Student: The target is the chemotaxis protein CheW from a Spirochaetota bacterium, perhaps only one domain of it. Target sequence: MSQRINSATIEKEENLKQIIGFKIKDEEYGLEILKVNEVIRIKEITKLPKAPDFVKGVINLRGDVIPIIDLREKFGIPGDKYSETKRVIIVEVEGRSMGIIVDSVSHVIRIAESQIDTSPFLGGISKEYISGVIKFDERLIVLLNIDKILTTEEKIEMDKIQYSNTKN
The binder is an antibody Fv, numbered sequentially along each chain. Starting heavy and light chains: VH: QVQLVQSGAEVKKPGSSVKVSCKASGGTFIDLAISWVRQAPGQGLEWMGRIVPIFSFINYAQKFQGRVTITADESTSTAYMELSSLRSEDTAVYYCASSSRDYTLGPNPFDIWGQGTMVTVSS VL: DIQMTQSPSSLSASVGDRVTITCRASQGKYSYFAWYQQKPGKAPKLLIYDASKLQTGVPSRFSGSGSGTDFTFTISSLQPEDIATYYCQQSNLQLWTFGGGTKVEIK

Structure prediction before any mutation:
């Protein structure tokens, strides 16, 4: 007799992480849900002159100016078309709000710390923004460290964008 | 126009469990995020937890962690809240609540409310 | 955990008076704020969302303001039908927290 798994059973494992899954092209990525402030549909993005290629621009989210980056462009992934499945994941990085464009958002999954393979999977190239790889059933999910997606220099550039637009 | 209709009042003994249902109509259930909020007599509002069926996302207020279980049945458009190990302090009106604003994953306020379910815990 | 301090816990005012209710949150970082009205025996009703935006169908005498940790709700001219308990709420993706409530009465 199969039973619907309820949340009480899942919650008794003390080390569960909640990961929001999303896709960029054909690859599945994840972020810890605790780093996510919300997921929204794409809004009209105001382009900024002289911004780095991975910076799409800014949006106005309830009066706040949120800089938007595109992970396809940040990772150098070519070819991108508008899609109704595209979403913006609003995250907080070191006290900064930013939005990350993704091709689609899937489900929140619950995984144990032991399910995260943190071995040097991508040796030879520094991938500080990859926390590990999760094998979930038949899927391979690349867990991102959102705090490391931008370099120190890129974070400074994003601060200039937010400071200039808020006119503090 | 989405409506939330809850199960009827219940009287329970200490140490038992209660399961309150919340049926959605007039909209698309999979698109709703359902929260549970309780109010003891003469007291304020207290958020208990939330389920977002489309994203399989469930989270609970720390106070209720380990005692509350929130589930959803998409085939019947019904969410459930089960509170275990009941005490007299759990006597309250239990509401389900949702937002009409979006199908996204966000901290939306509650503009859709069920009628409330009185749960009385007494020996 | 977000702790909400709502003040005052009750007040009495005359019809036509300006009424002000405040909430202070223990955390101000990236959160959303709302105000609700509740009459006896009824479910709460959303009045203000996103700190300052009026919900559809809500009279313009109600307003909200504030940011960070300090938020204010105002009834510019109290009406008899405004007798109710008012609640603030702060939320993020993980947690919704209500203030303790303010009971508003007419003198």
């Amino acid at each position: 007799m199969s039973q619907r798994i309820n949340s009480a059973t899942i919650e008794k494992e003390e080390n569960l992480k909640q990961i929001i899954g999303f896709k960029i092209k054909d690859e599945e990525y994840g972020l810890e849900i605790l780093k996510v402030n919300e997921v929204i549909r794409i809004k009209e993005i105001t382009k900024l002159p002289k911004a780095p290629d991975f910076v799409k621009g800014v949006i106005n989210l309830r009066g706040d100016v949120i800089p938007i980056i595109d992970l396809r462009e940040k990772f150098g992934i070519p070819g991108d078309k508008y899609s109704e499945t595209k979403r913006v994941i609003i995250v907080e990085v070191e006290g900064r709000s930013m939005g990350i464009i993704v091709d689609s958002v899937s489900h929140v999954i619950r995984i144990a710390e032991s399910q995260i393979d943190t071995s040097p999977f991508l040796g030879g190239i520094s991938k500080e923004y990859i926390s590990g790889v999760i094998k979930f059933d038949e899927r391979l999910i690349v867990l991102l460290n959102i705090d490391k997606i931008l370099t120190t220099e890129e974070k400074i550039e994003m601060d200039k964008i937010q400071y200039s637009n808020t006119k503090n | 126009q989405v409506q939330l209709v809850q199960s009827g009042a219940e009287v329970k003994k200490p140490g038992s469990s209660v399961k309150v249902s919340c049926k959605a109509s007039g909209g698309t259930f999979i698109d709703l995020a359902i929260s549970w909020v309780r109010q003891a007599p003469g007291q304020g509002l207290e958020w208990m937890g939330r389920i977002v069926p489309i994203f399989s996302f469930i989270n609970y207020a720390q106070k209720f962690q380990g005692r509350v279980t929130i589930t959803a049945d998409e085939s019947t458009s019904t969410a459930y809240m089960e509170l275990s190990s009941l005490r007299s302090e759990d006597t309250a009106v239990y509401y389900c609540a949702s937002s009409s604003r979006d199908y996204t994953l966000g901290p939306n306020p509650f503009d859709i409310w069920g009628q409330g379910t009185m749960v009385t815990v007494s020996s | 955990d977000i702790q909400m301090t709502q003040s005052p816990s009750s007040l009495s005012a005359s019809v036509g008076d300006r009424v002000t209710i405040t909430c202070r949150a223990s955390q101000g970082k990236y959160s959303y704020f709302a105000w609700y009205q509740q009459k006896p025996g009824k479910a709460p009703k959303l009045l203000i969302y996103d700190a300052s935006k009026l919900q559809t169908g809500v009279p313009s005498r109600f307003s909200g303001s504030g940011s960070g940790t300090d938020f204010t709700f105002t009834i510019s001219s109290l009406q008899p039908e405004d007798i109710a308990t008012y609640y603030c709420q702060q939320s993020n993706l993980q947690l919704w927290t209500f203030g303790g409530g303010t009971k508003v009465e007419i003198k």
Where does the starting design sit on the target?

Tutor: The heavy chain covers two strands. In CDR-H2, Phe55 and Phe57 pack on target Val105 and Val108, and Phe57 also reaches Gln18 and Ile33. In CDR-H3, Thr104 packs on Ile40 and Leu105 on Val39. The light chain covers the neighbouring helix end and loop: Leu93 and Gln94 meet Ile33 and Leu34, while Tyr32 and Asp50 meet Arg62. Everything here is computed: a structure prediction model scores each interface and so settles each outcome, with no laboratory measurement behind it. A mutant replaces the parent sequence only if it ranks higher.

Student: Take heavy-chain Ser56 to Glu in CDR-H2, with light-chain Lys53 to Asp in CDR-L2. What happens?

Tutor: Predicted binding is reduced, so the parent stays. Ser56 only grazes target His107 and Val108, whereas Glu56 hydrogen-bonds to His107. Lys53 lightly touches Arg62, and Asp53 holds nothing steadily. The pose also shifts, and light-chain Gln94 loses its contacts with Ile33 and Leu34. That loss may outweigh the new bond, though the pair can't be separated.

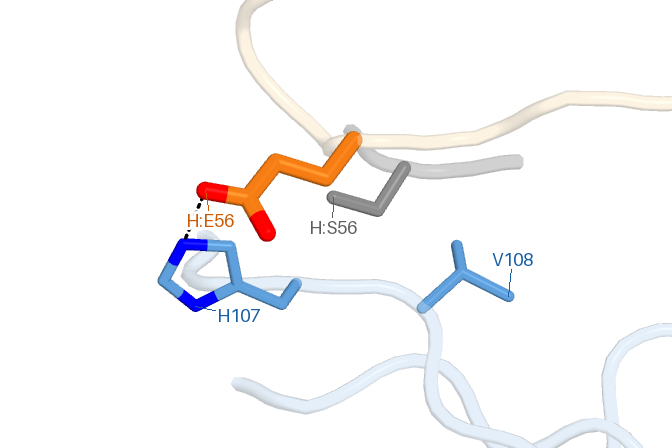
Heavy-chain Ser56 to Glu near target His107 and Val108, with the old side chain gray, the new one orange and the target blue. In every panel, a dashed line is a polar contact in that particular model; only those that persist from model to model count as bonds in the text.

Student: What about heavy-chain Ile58 to Lys in CDR-H2 plus heavy-chain Thr104 to Tyr in CDR-H3?

Tutor: This mutant ranks far lower than the parent sequence. In the parent, Ile58 makes a backbone hydrogen bond to target Arg110, and Thr104 packs on Ile40. The model can't place the mutant reliably, so there are no new contacts to compare. Tyr104 may simply be too bulky, but either substitution could be responsible.

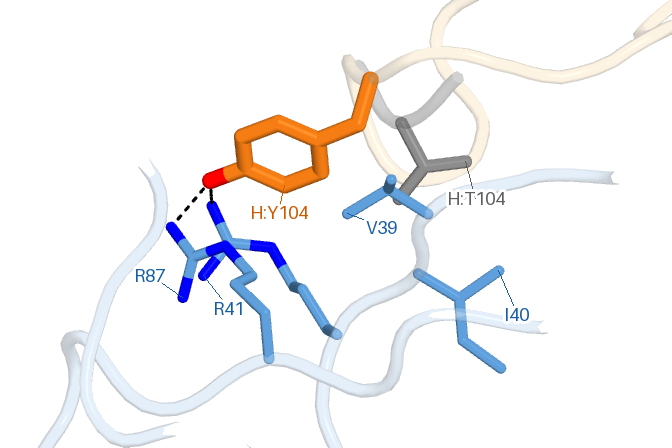
Heavy-chain Thr104 to Tyr near target Val39, Ile40, Arg41 and Arg87.

Student: Now the light chain alone: Tyr30 to His in CDR-L1 and Asp50 to Ser in CDR-L2.

Tutor: Predicted binding is essentially unchanged, and the parent is kept. Tyr30 packs on target Asn37 and Ser97, while His30 packs on Glu92 instead. Asp50 packs on Arg62, which Ser50 hardly reaches. The pose shifts a little, and the swapped contacts may roughly cancel out.

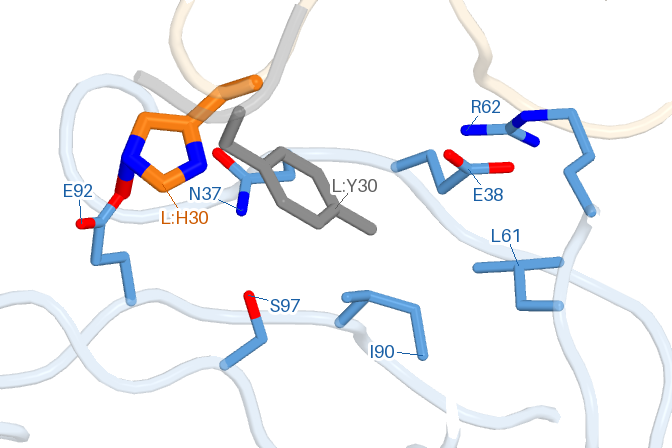
Light-chain Tyr30 to His near target Asn37, Glu38, Leu61, Arg62, Ile90, Glu92 and Ser97.

Student: Heavy-chain Ser56 to Gly, together with heavy-chain Leu105 to Phe in CDR-H3?

Tutor: Predicted binding is greatly reduced. Leu105 packs on target Val39 and pairs with it backbone to backbone; Ser56 makes only light contact with His107 and Val108. The mutant's pose is too uncertain to read. Phe105 is larger than Leu and may not fit, but Gly56 came along with it.

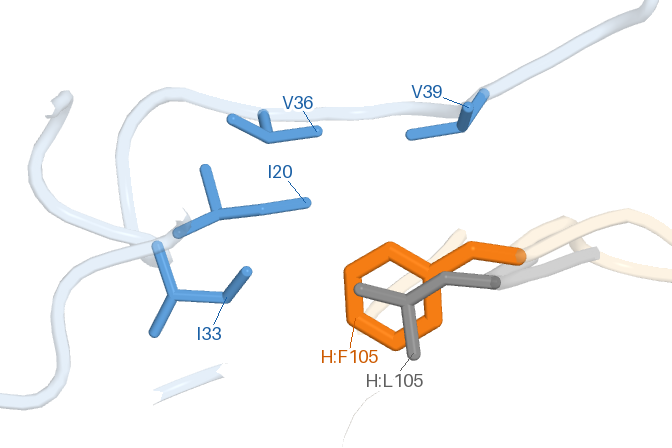
Heavy-chain Leu105 to Phe near target Ile20, Ile33, Val36 and Val39.

Student: Suppose heavy-chain Phe57 becomes Lys and light-chain Gln94, in CDR-L3, becomes Asn.

Tutor: That ranks far lower. Phe57 packs on target Gln18, Ile33 and Val108, while Gln94 hydrogen-bonds to the backbone of Ile33 and packs on Leu34. No trustworthy pose remains to show what replaces them. A charged Lys probably suits the greasy Ile33 and Val108 poorly; the share owed to Asn94 is unknown.

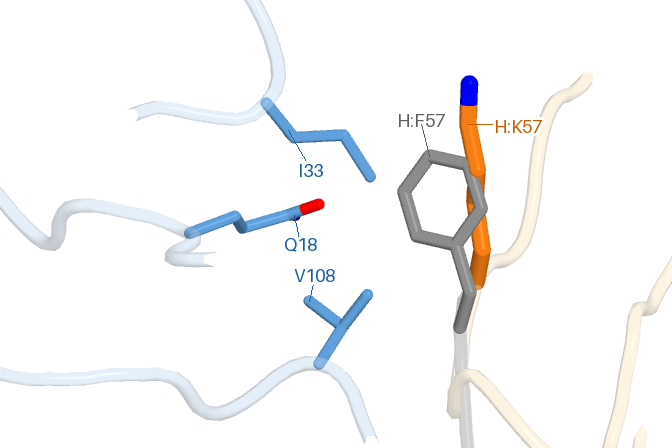
Heavy-chain Phe57 to Lys near target Gln18, Ile33 and Val108.

Student: And heavy-chain Phe55 to Asn with light-chain Lys29 to Phe in CDR-L1?

Tutor: Again predicted binding falls steeply, and the parent holds. Phe55 packs on target Val105 and shares a backbone-to-backbone hydrogen bond with Val108. Lys29 makes only slight contact with Glu92 and Gly95. The model gives no dependable placement for the mutant. Polar Asn55 is likely a weaker partner for Val105, but the pair leaves the cause open.

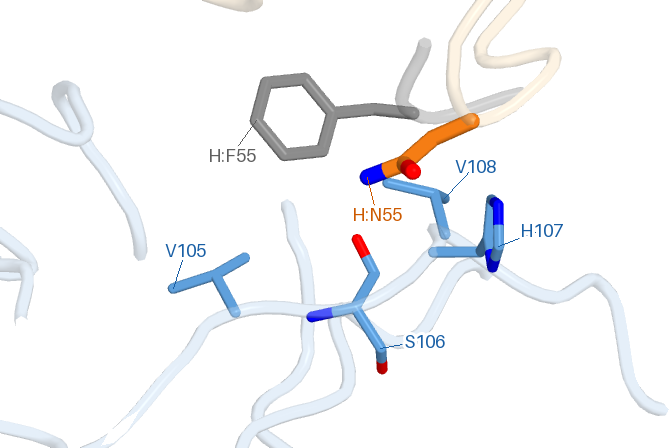
Heavy-chain Phe55 to Asn, laid onto the earlier design's pose, near target Val105, Ser106, His107 and Val108.

Student: Heavy-chain Leu105 to Arg, with light-chain Gln94 to Asn again?

Tutor: The mutant ranks far lower. The parent's Leu105 contacts with target Val39 and Gln94 contacts with Ile33 and Leu34 can't be traced in so uncertain a model. A charge facing Val39 is a plausible problem, but Asn94 could contribute too.

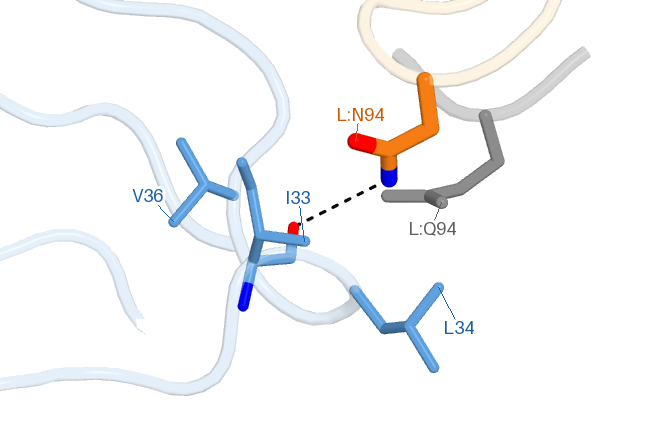
Light-chain Gln94 to Asn near target Ile33, Leu34 and Val36.

Student: Heavy-chain Ile58 to Asp and heavy-chain Leu105 to Lys?

Tutor: Predicted binding drops by a large margin. At stake are the backbone hydrogen bond from Ile58 to target Arg110 and the packing and backbone pairing of Leu105 with Val39. The mutant's arrangement is unresolved. Lys105, like Arg105, would put a charge against Val39, which may hurt; Asp58 can't be ruled out.

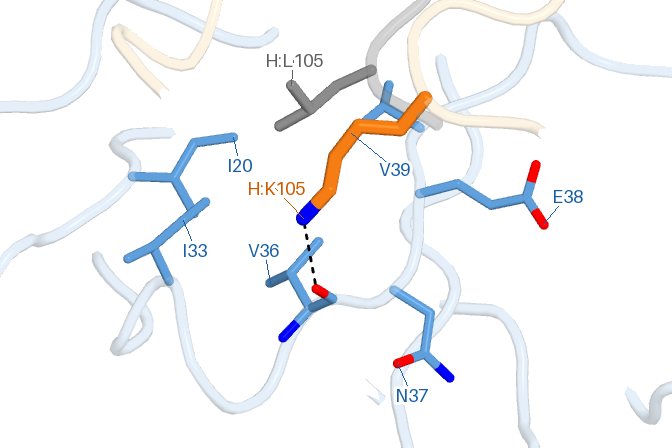
Heavy-chain Leu105 to Lys near target Ile20, Ile33, Val36, Asn37, Glu38 and Val39.

Student: A gentler change at that position: heavy-chain Leu105 to Ile, with light-chain Lys29 to Tyr.

Tutor: It ranks lower, though not drastically. Ile105 keeps both the packing and the backbone pairing with target Val39. Tyr29 finds no steady partner in place of Lys29's faint touches on Glu92 and Gly95. The pose shifts and heavy-chain Phe57 comes off Gln18. These contacts only partly explain the result.

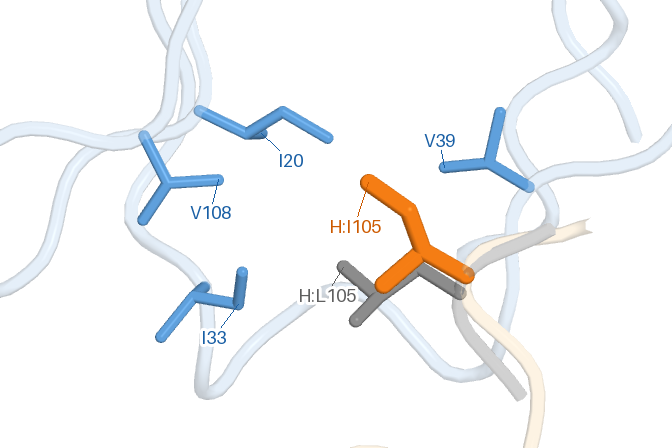
Heavy-chain Leu105 to Ile near target Ile20, Ile33, Val39 and Val108.

Student: Heavy-chain Phe57 to Asn alongside heavy-chain Leu105 to Lys?

Tutor: Predicted binding is far weaker, and the parent remains. Two packing residues change at once: Phe57, on target Gln18, Ile33 and Val108, and Leu105, on Val39. The mutant has no reliable pose. Both replacements are polar where the target is largely greasy, a likely reason that doesn't say which matters more.

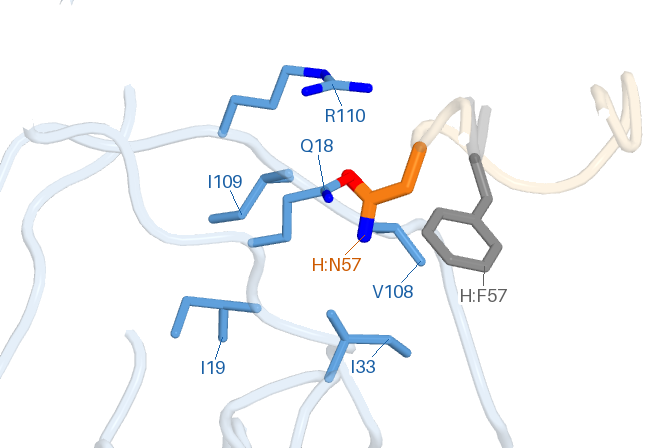
Heavy-chain Phe57 to Asn, laid onto the earlier design's pose, near target Gln18, Ile19, Ile33, Val108, Ile109 and Arg110.

Student: Heavy-chain Leu105 to Gly and light-chain Leu93 to Lys in CDR-L3?

Tutor: This one also ranks far lower. Leu93 packs on target Ile33, Val36 and Asn37, and Leu105 on Val39. What the mutant does there is unclear, as its pose is doubtful. Gly105 has no side chain to pack and Lys93 brings a charge to a mostly greasy patch, so either could plausibly weaken the interface.

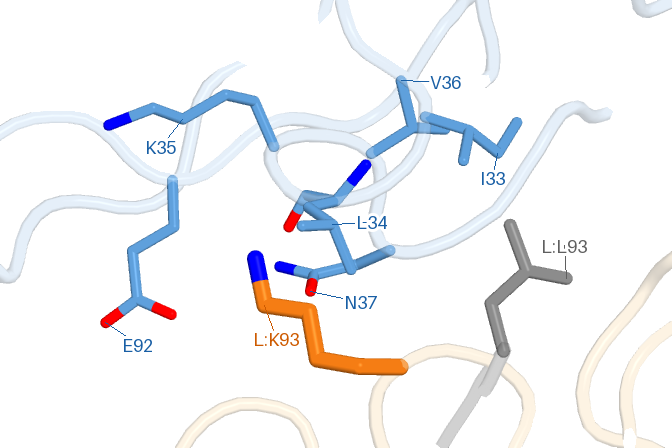
Light-chain Leu93 to Lys, laid onto the earlier design's pose, near target Ile33, Leu34, Lys35, Val36, Asn37 and Glu92.

Student: Heavy-chain Tyr103 to Arg in CDR-H3, with light-chain Leu93 to Tyr?

Tutor: Predicted binding is sharply reduced. Tyr103 only brushes target Arg41, while Leu93 packs on Ile33, Val36 and Asn37. The mutant can't be positioned with any certainty. Arg103 would bring a second positive charge near Arg41, a possible cost, but the larger Tyr93 may be to blame instead.

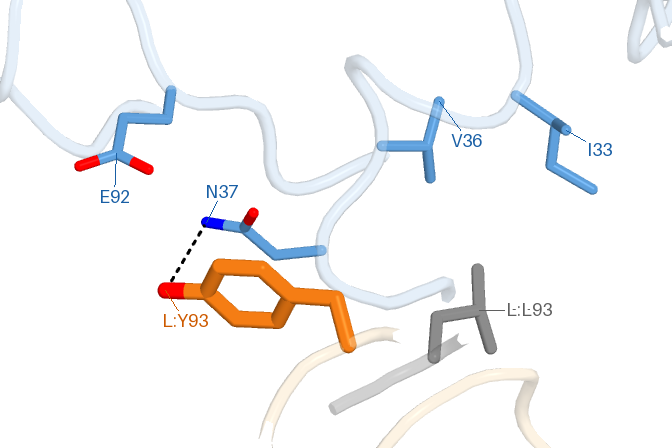
Light-chain Leu93 to Tyr near target Ile33, Val36, Asn37 and Glu92.

Student: Two neighbours in CDR-H3: heavy-chain Thr104 to Ile and Leu105 to Met.

Tutor: Predicted binding is improved, and both substitutions enter the parent sequence. Thr104 packs on target Ile40 alone; Ile104 packs on Val39, Ile40, Arg41 and Arg87. Met105 keeps Leu105's packing and backbone pairing with Val39. Light-chain Tyr30 also gains a hydrogen bond to Glu38. The larger, greasier Ile104 probably helps, though Met105 isn't tested apart from it.

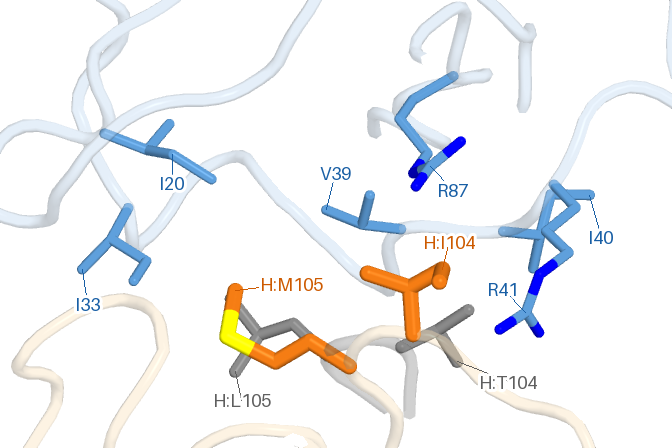
Heavy-chain Thr104 to Ile and Leu105 to Met near target Ile20, Ile33, Val39, Ile40, Arg41 and Arg87.

Student: From that parent, heavy-chain Phe57 to Met and heavy-chain Ile104 to Val?

Tutor: The mutant ranks far lower, so Phe57 and Ile104 stay. Phe57 now packs on target Ile33 and Val108, and Ile104 on Val39, Ile40, Arg41 and Arg87. The new pose is too unsure to interpret. Both replacements are greasy, so polarity isn't the issue; losing the aromatic ring at 57 may be, but the pair hides the cause.

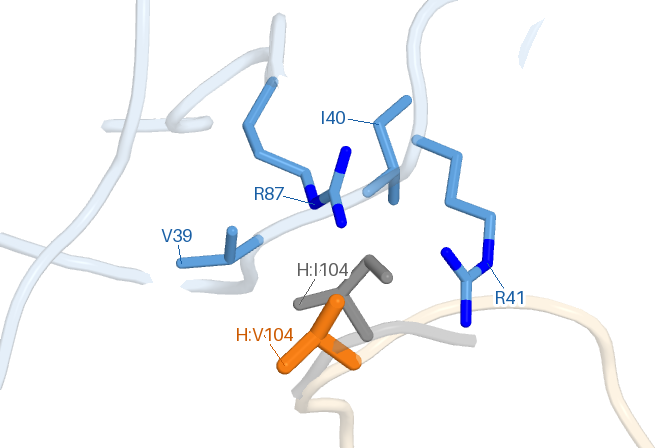
Heavy-chain Ile104 to Val near target Val39, Ile40, Arg41 and Arg87.

Student: Heavy-chain Phe55 to Arg, with light-chain Tyr30 to Pro?

Tutor: Predicted binding is much reduced. Phe55 packs on target Val105; Arg55 instead hydrogen-bonds to Val105's backbone, keeps the backbone pairing with Val108, and sits close to Arg87. Pro30 hardly meets Asn37 and loses Tyr30's bond to Glu38. Heavy-chain Met105 gains packing on Ile20, but Ile58 loses its backbone bond to Arg110. Repulsion between Arg55 and Arg87 is one likely cost among several.

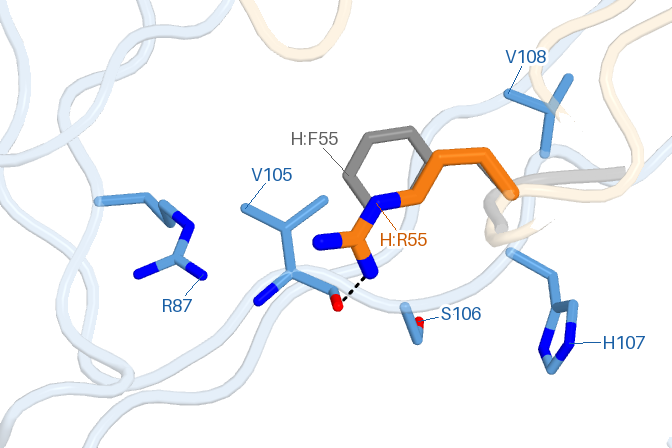
Heavy-chain Phe55 to Arg near target Arg87, Val105, Ser106, His107 and Val108.

Student: Heavy-chain Ile104 to Leu and heavy-chain Asn108 to Gly, both in CDR-H3?

Tutor: This mutant ranks higher and becomes the parent, with both substitutions. Leu104 still packs on target Val39, Ile40 and Arg41, but no longer on Arg87. Residue 108 has no steady contact before or after. Elsewhere on the heavy chain, Phe55 gains Val39, Asn59 hydrogen-bonds to Gln18, and Tyr103 packs on Ile40. The light chain gives ground: Tyr30 loses Asn37 and Glu38, and Tyr32 loses its packing on Arg62. The heavy-chain gains may outweigh this, but neither substitution can be credited alone.

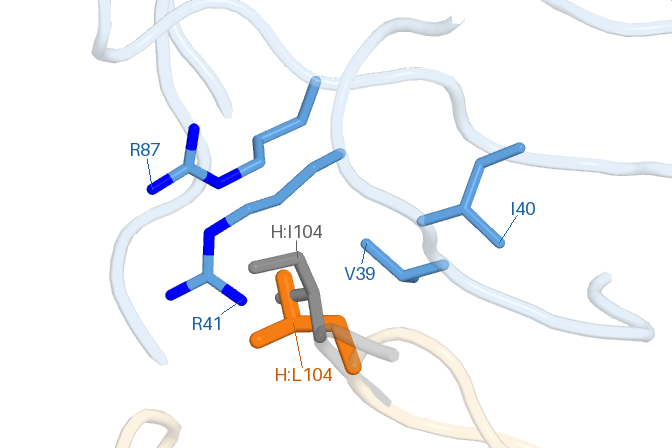
Heavy-chain Ile104 to Leu near target Val39, Ile40, Arg41 and Arg87.

Student: Heavy-chain Tyr103 to Glu, with light-chain Tyr30 to Asn?

Tutor: Predicted binding is improved again, and both substitutions are kept. Tyr103 packs on target Ile40 and Leu61. Glu103 keeps Ile40, forms a salt bridge with Lys43 and hydrogen-bonds to Arg41's backbone. Tyr30 has no steady contact in this parent, whereas Asn30 hydrogen-bonds to Leu34's backbone and packs on Glu92. Heavy-chain Arg101 gains a salt bridge with Glu38 despite lying near Arg62, while Leu104 loses Ile40. Glu103's charge match with Lys43 likely contributes, but Asn30 arrives with it.

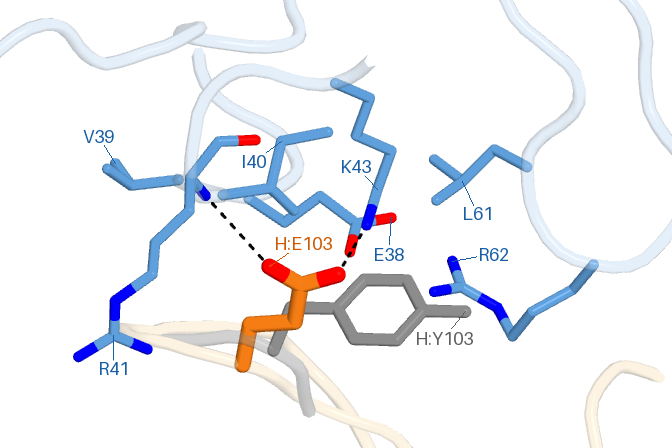
Heavy-chain Tyr103 to Glu near target Glu38, Val39, Ile40, Arg41, Lys43, Leu61 and Arg62.

Student: Which sequence is the overall best?

Tutor: The last mutant, which ranks far higher than the starting design. It carries heavy-chain Glu103, Leu104, Met105 and Gly108, and light-chain Asn30. Final heavy and light chains: VH: QVQLVQSGAEVKKPGSSVKVSCKASGGTFIDLAISWVRQAPGQGLEWMGRIVPIFSFINYAQKFQGRVTITADESTSTAYMELSSLRSEDTAVYYCASSSRDELMGPGPFDIWGQGTMVTVSS VL: DIQMTQSPSSLSASVGDRVTITCRASQGKNSYFAWYQQKPGKAPKLLIYDASKLQTGVPSRFSGSGSGTDFTFTISSLQPEDIATYYCQQSNLQLWTFGGGTKVEIK

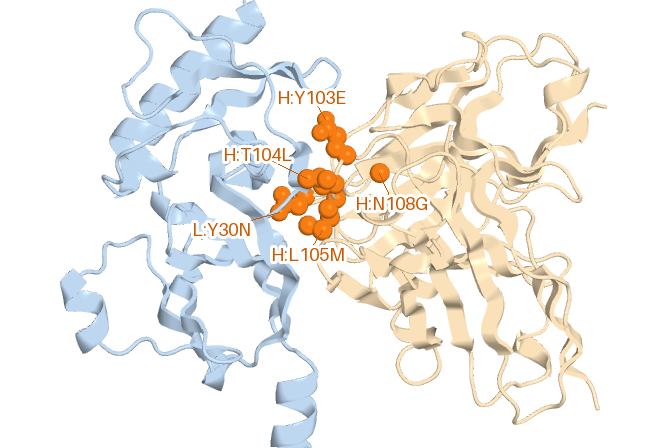
The whole final complex, target pale blue and binder pale orange, with side chains that differ from the start shown as orange spheres.

Student: So what does this target want from a binder?

Tutor: The predictions favor a greasy heavy-chain core edged with matched charges. At 57, keep Phe against Ile33 and Val108: Lys, Asn and Met all appear in mutants that rank far lower. At 55, Phe is favored over Asn or Arg. At 105, Leu or Met suits Val39; Ile ranks somewhat lower, and Phe, Gly, Lys and Arg fall much further. At 104, Ile and Leu do well, while Tyr and Val appear in poor mutants. Every one of these substitutions was paired, so these are leanings, not proofs.

Around that core, charge should complement the target. An acid at heavy-chain 103 suits Lys43, whereas Arg there coincides with a large drop. In the final model, heavy-chain Asp31 pairs with Arg41, Arg101 with Glu38, and light-chain Asp50 with Arg62 and Lys53 with Asp64.

On the light chain, keep Leu93 on Ile33 and Val36, and Gln94 beside it, since changes at either accompany large losses. Position 30 is more tolerant: His is neutral and Asn is in the best design, though Pro sits in a poor one. Leave heavy-chain Ile58 alone too; Lys and Asp both coincide with steep drops, for reasons the contacts don't settle. Above all, avoid placing charge against the greasy strands or Arg beside the target's own arginines.